# Antibody substitutions against an Hpt domain-containing protein

Target, an Hpt domain-containing protein from Alphaproteobacteria: MTERPDQAGRGKGKKMLTNGRTKRRQASKTEAADPAIFDRAQLHQYTAGNGALERELIGLFLGQFAPIRAQLDAAQSGDDWKFAAHTLKGSARSIGAPKIAALAERLETMGYPGPKRRKQAILSELDRAMAAFAMEAEKVVG

Starting antibody Fv: VH: EVQLQQSGAEVVRSGASVKLSCTASGFTSTFYIIHWVKQRPEKGLEWIGAILPSFGFTEYVPKFQGKATMTADTSSNTAYLQLSSLTSEDTAVYYCNARDLTNPDGLDYWGQGTLVTVSA VL: DIVMTQSQKFMSTSVGDRVSITCKASQNVGSALAWYQQKPGQSPKLMIYFASSRYTGVPDRFTGSGSGTDFTLTISNMQSEDLADYFCQQSYGSPFTFGAGTKLELK

Modelled complex:
């Protein structure tokens, strides 16, 4: 159906197609834009669909968050900071948490000591993303 | 040992509101989720929604949006369920259930239930 | 919503019997199915999760089986303390939904 623009019902290109392909334009470029909270298909692939294993891995990931979060707060060097952010990024990618992985990558790239306000904003967003992930993951495995 | 203690039975008039509480003790994880469950004898068990108290994060089953409001007070480890605009359909036993997502043996913590009776 | 159907509302049984309670899901829920026991005046108690995994402290006489849409809770050598309501619950999709329950009664 034809797109409705704002002036006469035609949008400003909300439905722009990347390279003319029908794939949702965001999918090929979404790493930076708005990653999913929980990508169950990725976790399902690693566990071969074993629900009990998925639940156990989710529990381990969630249990690691408080120590990793404390390591970020307590970091006293670029190496400490990078290690904690990199660990979280890798764990989040493995468990199917691309939003958390993207936030961890932003923390890693920002470096140490980093701008205080930006650091705190990303950490707050990380905390909210973890809560959202927990709620989504419970629905799948719980 | 994890324990959930719920507030006592309520008799309330149609149209009023009621606020139920569920106090948790013994949890060591920040990722425990409190679920609220409604039980009527002929209608069985229904999930109302869930709250993650450490983060203040809530999610409601759509049919209970507007009817139920979940909050938590982390300083007292207490979750609350407020029910508004009460009708006879709200007469039920209400349970809180806690699940510690970091503990595979921590899936079955229940409060004792609170009976809410809505009178005309 | 995923509808969970327990076709028998009541089952008459005797101590020592083998009892099988069935539950059917309106769509494939894999193994994301739990069984709860509830006695009068008490909260639900988790017996089986992931269709066939026995929860901690649950006696060996309780066995869960099935996957997909058809599930069974079997109680071998039924004891008087097993007289209760039994509910299945799916956790595959939101909202989580329960069966209407099966009440075990003495003959």
């Amino acid at each position: 159906m034809t797109e409705r623009p704002d002036q006469a019902g035609r949008g400003k290109g909300k439905k722009m197609l990347t390279n003319g392909r029908t794939k949702r334009r965001q999918a090929s470029k979404t790493e930076a834009a708005d990653p999913a909270i929980f990508d169950r298909a990725q976790l399902h692939q690693y566990t071969a669909g074993n629900g009990a294993l998925e639940r156990e891995l989710i529990g381990l990931f969630l249990g690691q968050f408080a120590p990793i979060r404390a390591q970020l707060d307590a970091a006293q060097s670029g190496d400490d900071w990078k290690f904690a952010a990199h660990t979280l990024k890798g764990s989040a990618r493995s468990i199917g948490a691309p939003k958390i992985a993207a936030l961890a990558e932003r923390l890693e790239t920002m470096g140490y000591p980093g701008p205080k306000r930006r650091k705190q904003a990303i950490l707050s967003e990380l905390d909210r993303a973890m809560a959202a992930f927990a709620m989504e993951a419970e629905k799948v495995v719980g | 040992e994890v324990q959930l203690q719920q507030s006592g039975a309520e008799v309330v008039r149609s149209g009023a509101s009621v606020k139920l509480s569920c106090t948790a003790s013994g949890f060591t994880s920040t990722f425990y989720i409190i679920h609220w469950v409604k039980q009527r004898p002929e209608k069985g068990l229904e999930w109302i929604g869930a709250i993650l108290p450490s983060f203040g994060f809530t999610e409601y089953v759509p049919k209970f949006q507007g009817k139920a409001t979940m909050t938590a007070d982390t300083s007292s480890n207490t979750a609350y369920l407020q029910l508004s605009s009460l009708t006879s359909e709200d007469t039920a036993v209400y349970y809180c259930n806690a699940r510690d997502l970091t503990n595979p043996d921590g899936l079955d913590y229940w409060g004792q239930g609170t009976l809410v009776t809505v009178s005309a | 919503d995923i509808v969970m159907t327990q076709s028998q509302k009541f089952m008459s049984t005797s101590v020592g019997d083998r009892v099988s309670i069935t539950c059917k899901a309106s769509q494939n829920v894999g193994s994301a199915l739990a069984w709860y026991q509830q006695k009068p005046g008490q909260s639900p108690k988790l017996m089986i999760y992931f269709a066939s995994s026995r929860y901690t402290g649950v006696p060996d006489r309780f066995t869960g089986s099935g996957s997909g849409t058809d599930f069974t809770l079997t109680i071998s050598n039924m004891q008087s303390e097993d007289l209760a309501d039994y509910f299945c619950q799916q956790s595959y999709g939101s909202p989580f939904t329960f069966g209407a329950g099966t009440k075990l009664e003495l003959k």

The site is largely helical, with a hydrophobic patch (L62, F65, M130, A131, A134, M135) and charged residues including R55, E138 and K139. The heavy chain (HC) covers the patch and E138, while the light chain (LC) meets R55 and K139. Antibody residues carry a chain label, target residues carry none, and numbering is sequential along each chain.

All structures and binding effects here are computed, not measured. Each mutant is built on and compared with the incumbent, the best design so far.

## HC F57→Y and LC F96→W

In simulations, the HC F57→Y, LC F96→W mutant binds more favorably than the starting design and becomes the incumbent. HC Y57 keeps the phenylalanine's contacts with A131, A132 and M135. As the pose shifts, the larger LC W96 retains K139 and adds T2 and E138. Either substitution could supply the gain.

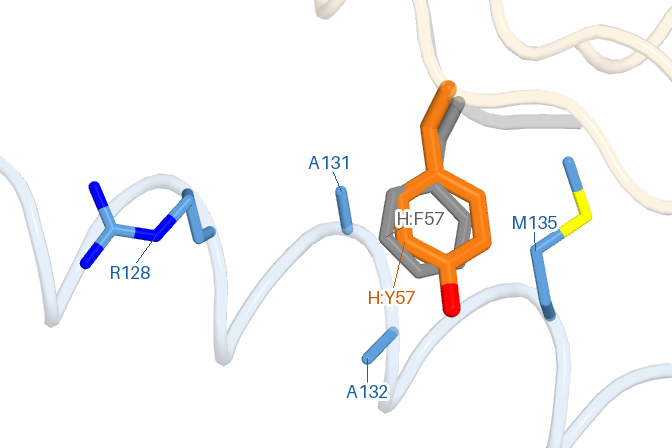
HC F57→Y, with the old side chain gray, the new one orange, and target R128, A131, A132 and M135 blue. In every panel, a dashed line is a polar contact in that particular model; some don't hold up in repeat predictions, and the text doesn't count them.

## HC E59→M and LC F50→T

With HC E59→M and LC F50→T, predicted binding drops sharply. Methionine cannot keep the salt bridge from HC E59 to K139, and threonine offers G51 and V141 less surface than LC F50. The mutant has no reliable pose, so these explanations are inferences.

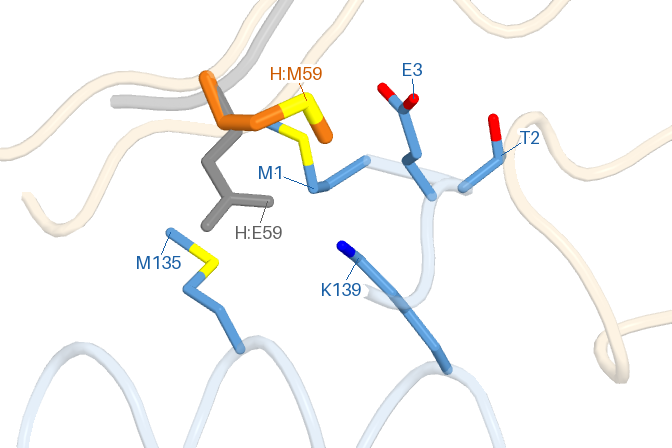
HC E59→M, overlaid on the incumbent's pose, with target M135 and K139.

## HC F55→I and HC Y57→F

HC F55→I with HC Y57→F seems to diminish predicted affinity greatly. The incumbent's rings cover D127, A131, A132 and M135. Losing a flat aromatic face or a hydroxyl may disturb this fit, though the new contacts are uncertain.

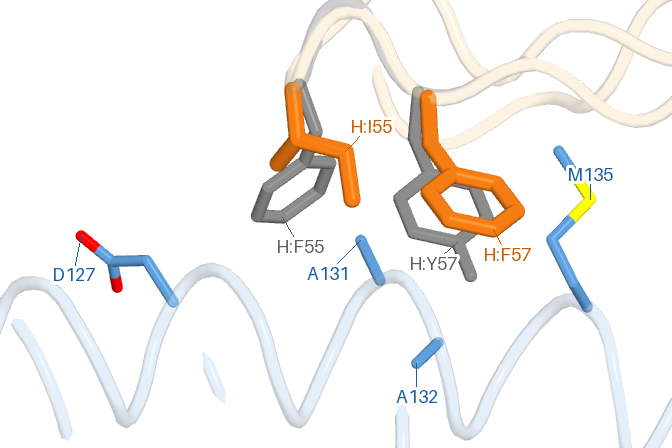
HC F55→I and HC Y57→F, overlaid on the incumbent's pose, with target D127, A131, A132 and M135.

## HC D100→E and HC T102→Y

Following HC D100→E and HC T102→Y, computed binding is much reduced. HC D100 only grazes R55, whereas HC T102 rests on L62, where tyrosine may be too bulky. No dependable pose confirms this.

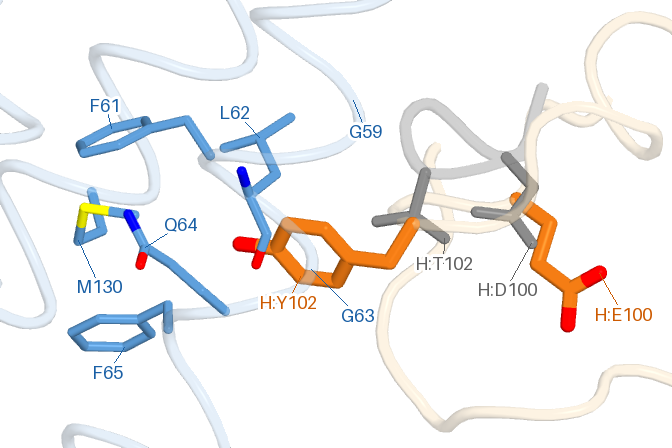
HC D100→E and HC T102→Y, overlaid on the incumbent's pose, with target G59, L62 and F65.

## HC L52→Y and LC P95→R

Placed in the incumbent, HC L52→Y and LC P95→R appear highly unfavorable to predicted binding. HC L52 lies against A131, and LC P95 brushes T2. The mutant's placement is unresolved, but tyrosine may crowd the helix, and losing proline may loosen CDR-L3.

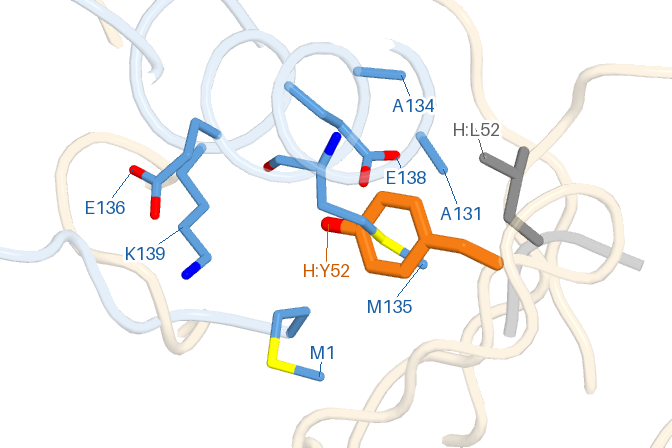
HC L52→Y, overlaid on the incumbent's pose, with target A131, A134 and M135.

## HC L101→G and HC N103→Y

Binding after HC L101→G and HC N103→Y is tentatively predicted to be far weaker. Glycine removes a side chain spanning L62, A134 and E138, a plausible cost. HC N103 has a backbone hydrogen bond with R55, whose fate is unclear without a settled pose.

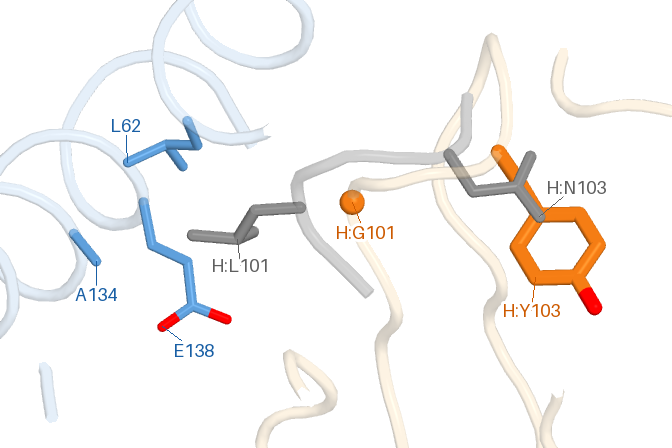
HC L101→G and HC N103→Y, overlaid on the incumbent's pose, with target L62, A134 and E138.

## HC L52→F and LC S91→Y

The HC L52→F, LC S91→Y mutant binds far less favorably than the incumbent in simulations. Rings replace a leucine on A131 and a serine hydrogen-bonded to the K139 backbone. Either may lack room, although the resulting geometry is uncertain.

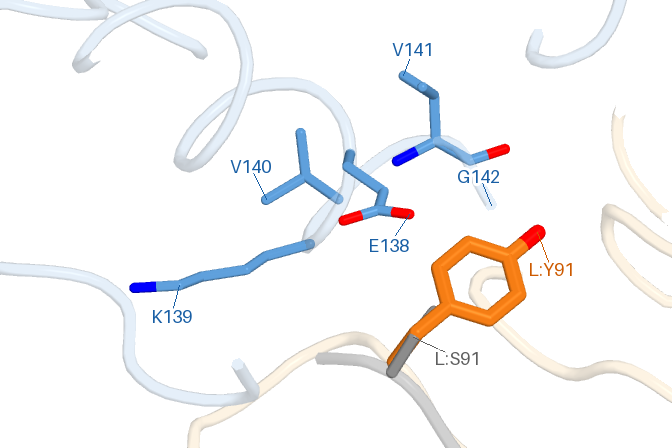
LC S91→Y, overlaid on the incumbent's pose, with target E138 through G142.

## HC R99→Y and LC F50→Y

With HC R99→Y and LC F50→Y, expected binding falls steeply. The first removes the charge paired with E138, and the second adds a hydroxyl to the ring against nonpolar G51 and V141. No trustworthy pose emerges to show which matters.

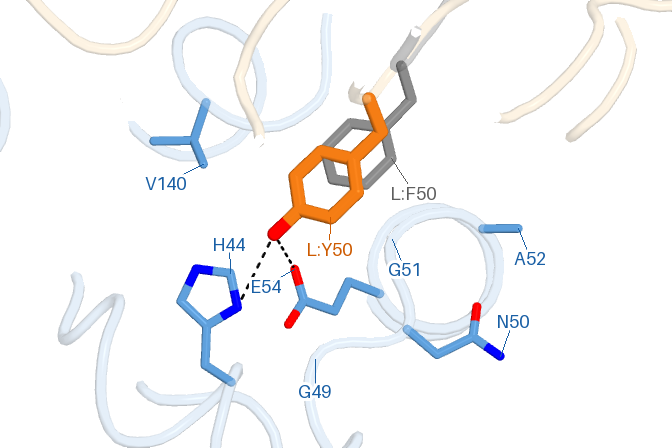
LC F50→Y with target G51, A52, E54 and V140.

## HC T30→L and HC P104→K

HC T30→L with HC P104→K seems to enhance predicted affinity, and both are carried forward. In a shifted pose, HC L30 reaches A66, whereas threonine had no stable contact. HC K104 gives up proline's faint touch on R55 without finding a lasting partner. Added hydrophobic packing is a plausible but unisolated cause.

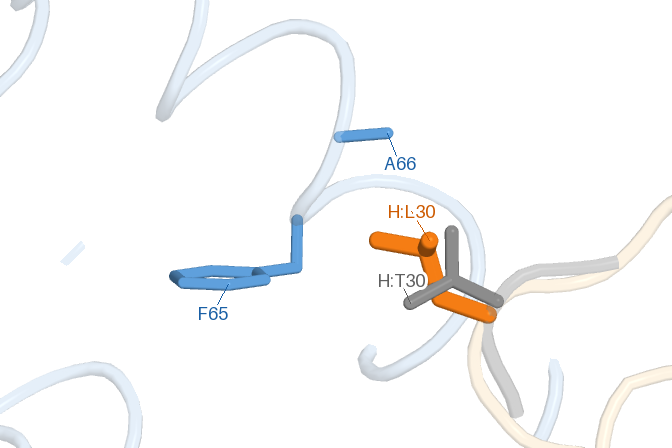
HC T30→L with target F65 and A66.

## HC L101→G and LC Y92→F

Following HC L101→G and LC Y92→F, modelled binding is greatly reduced, and the pose is indeterminate. LC Y92 only skims R40, so suspicion again falls on removing the leucine that covers L62, A134 and E138.

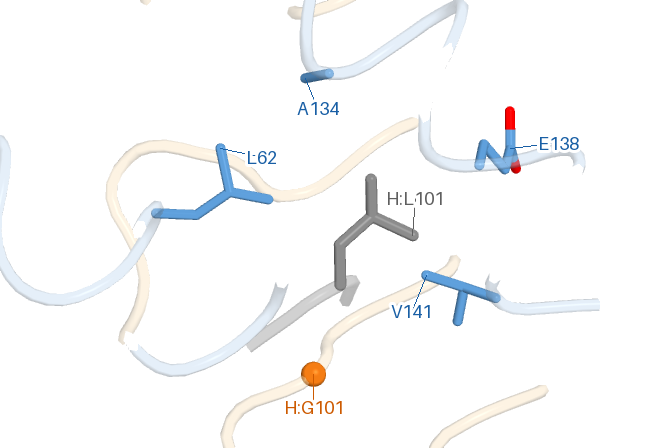
HC L101→G, overlaid on the incumbent's pose, with target L62, A134, E138 and V141.

## HC F31→S and HC F55→W

HC F31→S and HC F55→W together appear strongly unfavorable to computed binding. Small, polar serine probably cannot replace a ring against L62, F65, M130 and A134. Tryptophan may overfill the space beside F65, D127 and A131. Neither can be placed reliably.

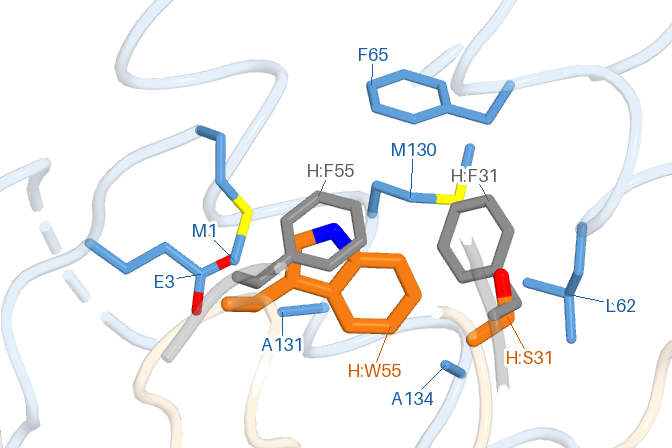
HC F31→S and HC F55→W with target L62, F65, M130, A131 and A134.

## HC L107→S and LC Y49→D

Binding after HC L107→S and LC Y49→D is tentatively predicted to improve, making this mutant the incumbent. In the framework, LC D49 replaces tyrosine's packing against R55 with a salt bridge. HC S107 loses leucine's marginal contact with V141, the pose shifts, and HC K104 now meets E56. Better charge matching may contribute.

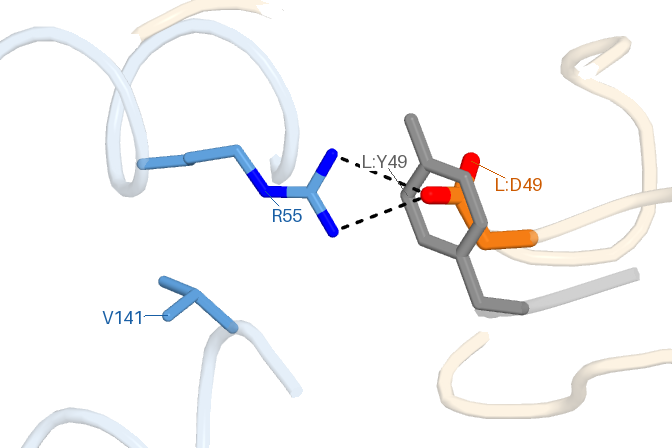
LC Y49→D with target R55 and V141.

## HC F31→L and LC S91→G

In simulations, the HC F31→L, LC S91→G mutant binds far less favorably and finds no convincing pose. Leucine is hydrophobic but may cover L62, F65, M130 and A134 less well than the ring. LC S91 now only grazes K139, though glycine could make its loop too flexible.

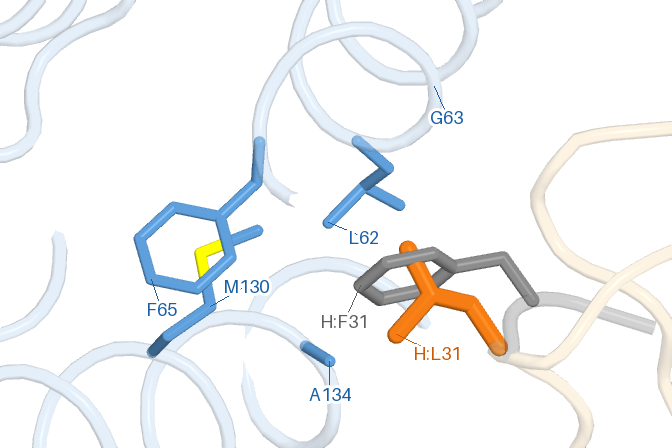
HC F31→L with target L62, F65, M130 and A134.

## HC I51→N and HC L52→H

With HC I51→N and HC L52→H, predicted binding declines severely. HC I51 scarcely reaches M135, while HC L52 sits against A131 and M135. Polar replacements probably suit this nonpolar surface poorly, but their contacts remain undetermined.

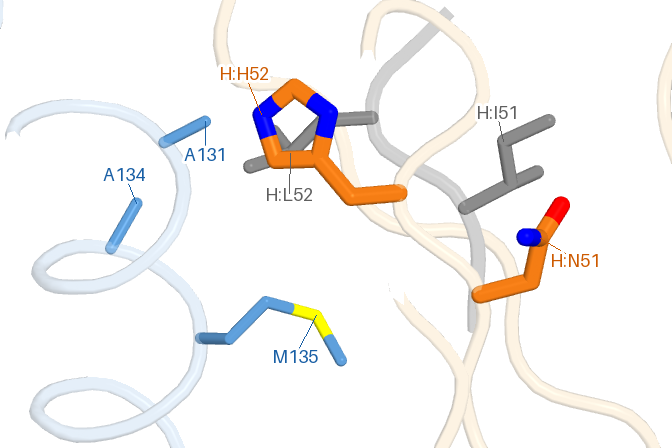
HC I51→N and HC L52→H with target A131, A134 and M135.

## HC Y57→F and LC Y92→R

HC Y57→F with LC Y92→R seems to diminish computed affinity greatly. HC F57 keeps A131, A132 and M135, but LC R92 puts a positive charge near R40, which tyrosine merely brushed. The pose moves, and HC L52 and HC E59 lose M135. Repulsion is a likely contributor, though the missing hydroxyl at HC 57 may also matter.

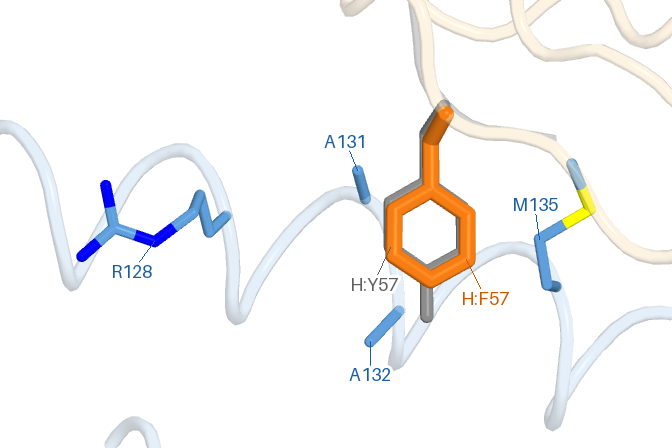
HC Y57→F with target R128, A131, A132 and M135.

## HC L52→A and LC W96→F

Following HC L52→A and LC W96→F, predicted binding is much reduced. Alanine hardly reaches A131 and M135, and phenylalanine loses tryptophan's hold on E138 and K139, suggesting that one or both are too small. In the altered pose, HC I33 gains A134, HC F55 leaves F65, and HC R99 loses its salt bridge to E138.

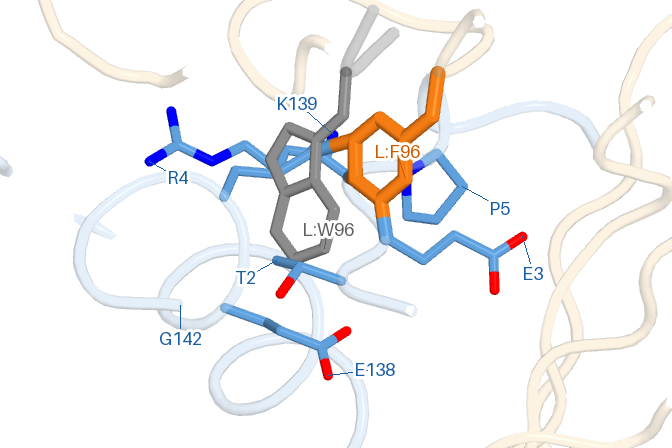
LC W96→F with target T2, E138, K139 and G142.

## HC L52→V and LC D49→G

HC L52→V and LC D49→G together appear roughly neutral for predicted binding, so the incumbent stays. Valine preserves packing on A131 and M135, while glycine forfeits the R55 salt bridge. As the pose shifts, HC R99 trades its E138 salt bridge for packing, HC F55 loses F65, and HC L101 loses A134. New contacts from HC F31 to A131 and HC I33 to A134 may compensate. Neither salt bridge therefore looks indispensable.

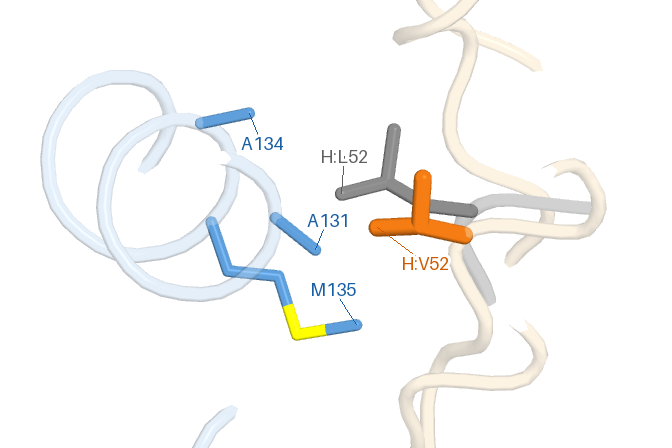
HC L52→V with target A131, A134 and M135.

## The final design

The best design carries HC T30→L, HC F57→Y, HC P104→K, HC L107→S, LC Y49→D and LC F96→W. It is predicted to bind far better than the start, with a confidently modelled interface.

Final sequence: VH: EVQLQQSGAEVVRSGASVKLSCTASGFTSLFYIIHWVKQRPEKGLEWIGAILPSFGYTEYVPKFQGKATMTADTSSNTAYLQLSSLTSEDTAVYYCNARDLTNKDGSDYWGQGTLVTVSA VL: DIVMTQSQKFMSTSVGDRVSITCKASQNVGSALAWYQQKPGQSPKLMIDFASSRYTGVPDRFTGSGSGTDFTLTISNMQSEDLADYFCQQSYGSPWTFGAGTKLELK

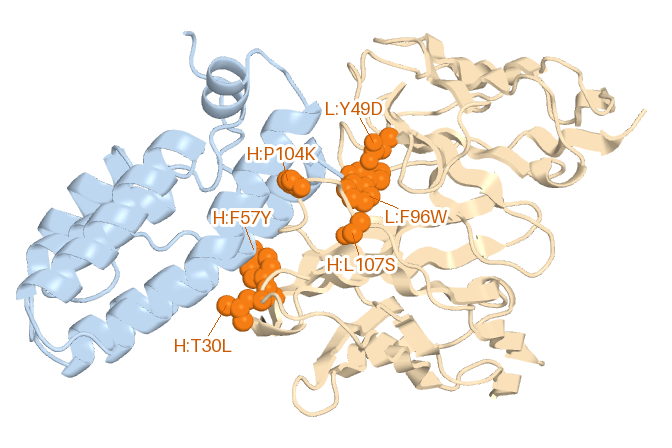
The final complex, with the target pale blue, the antibody pale orange and the substituted side chains as orange spheres.

## What this target wants

Because substitutions come in pairs, preferences at single positions are inferred. The predictions favor close hydrophobic coverage of the helices: phenylalanine at HC 31 and leucine at HC 101 over L62 and A134, phenylalanine at HC 55 and tyrosine at HC 57 around A131, and leucine at HC 30 on A66. HC 52 appears to need a medium aliphatic side chain, leucine or valine, against A131 and M135.

Around this core, they favor tryptophan at LC 96 on E138 and K139, phenylalanine at LC 50 on G51 and V141, and complementary polar partners. HC H35 and HC R99 meet E138, HC E59 meets K139, and the apparently replaceable LC D49 meets R55.

They disfavor shrinking HC 31 or HC 101, placing rings or alanine at HC 52, and bringing positive charge near R40. Bulky rings at HC 102 or LC 91 also look risky.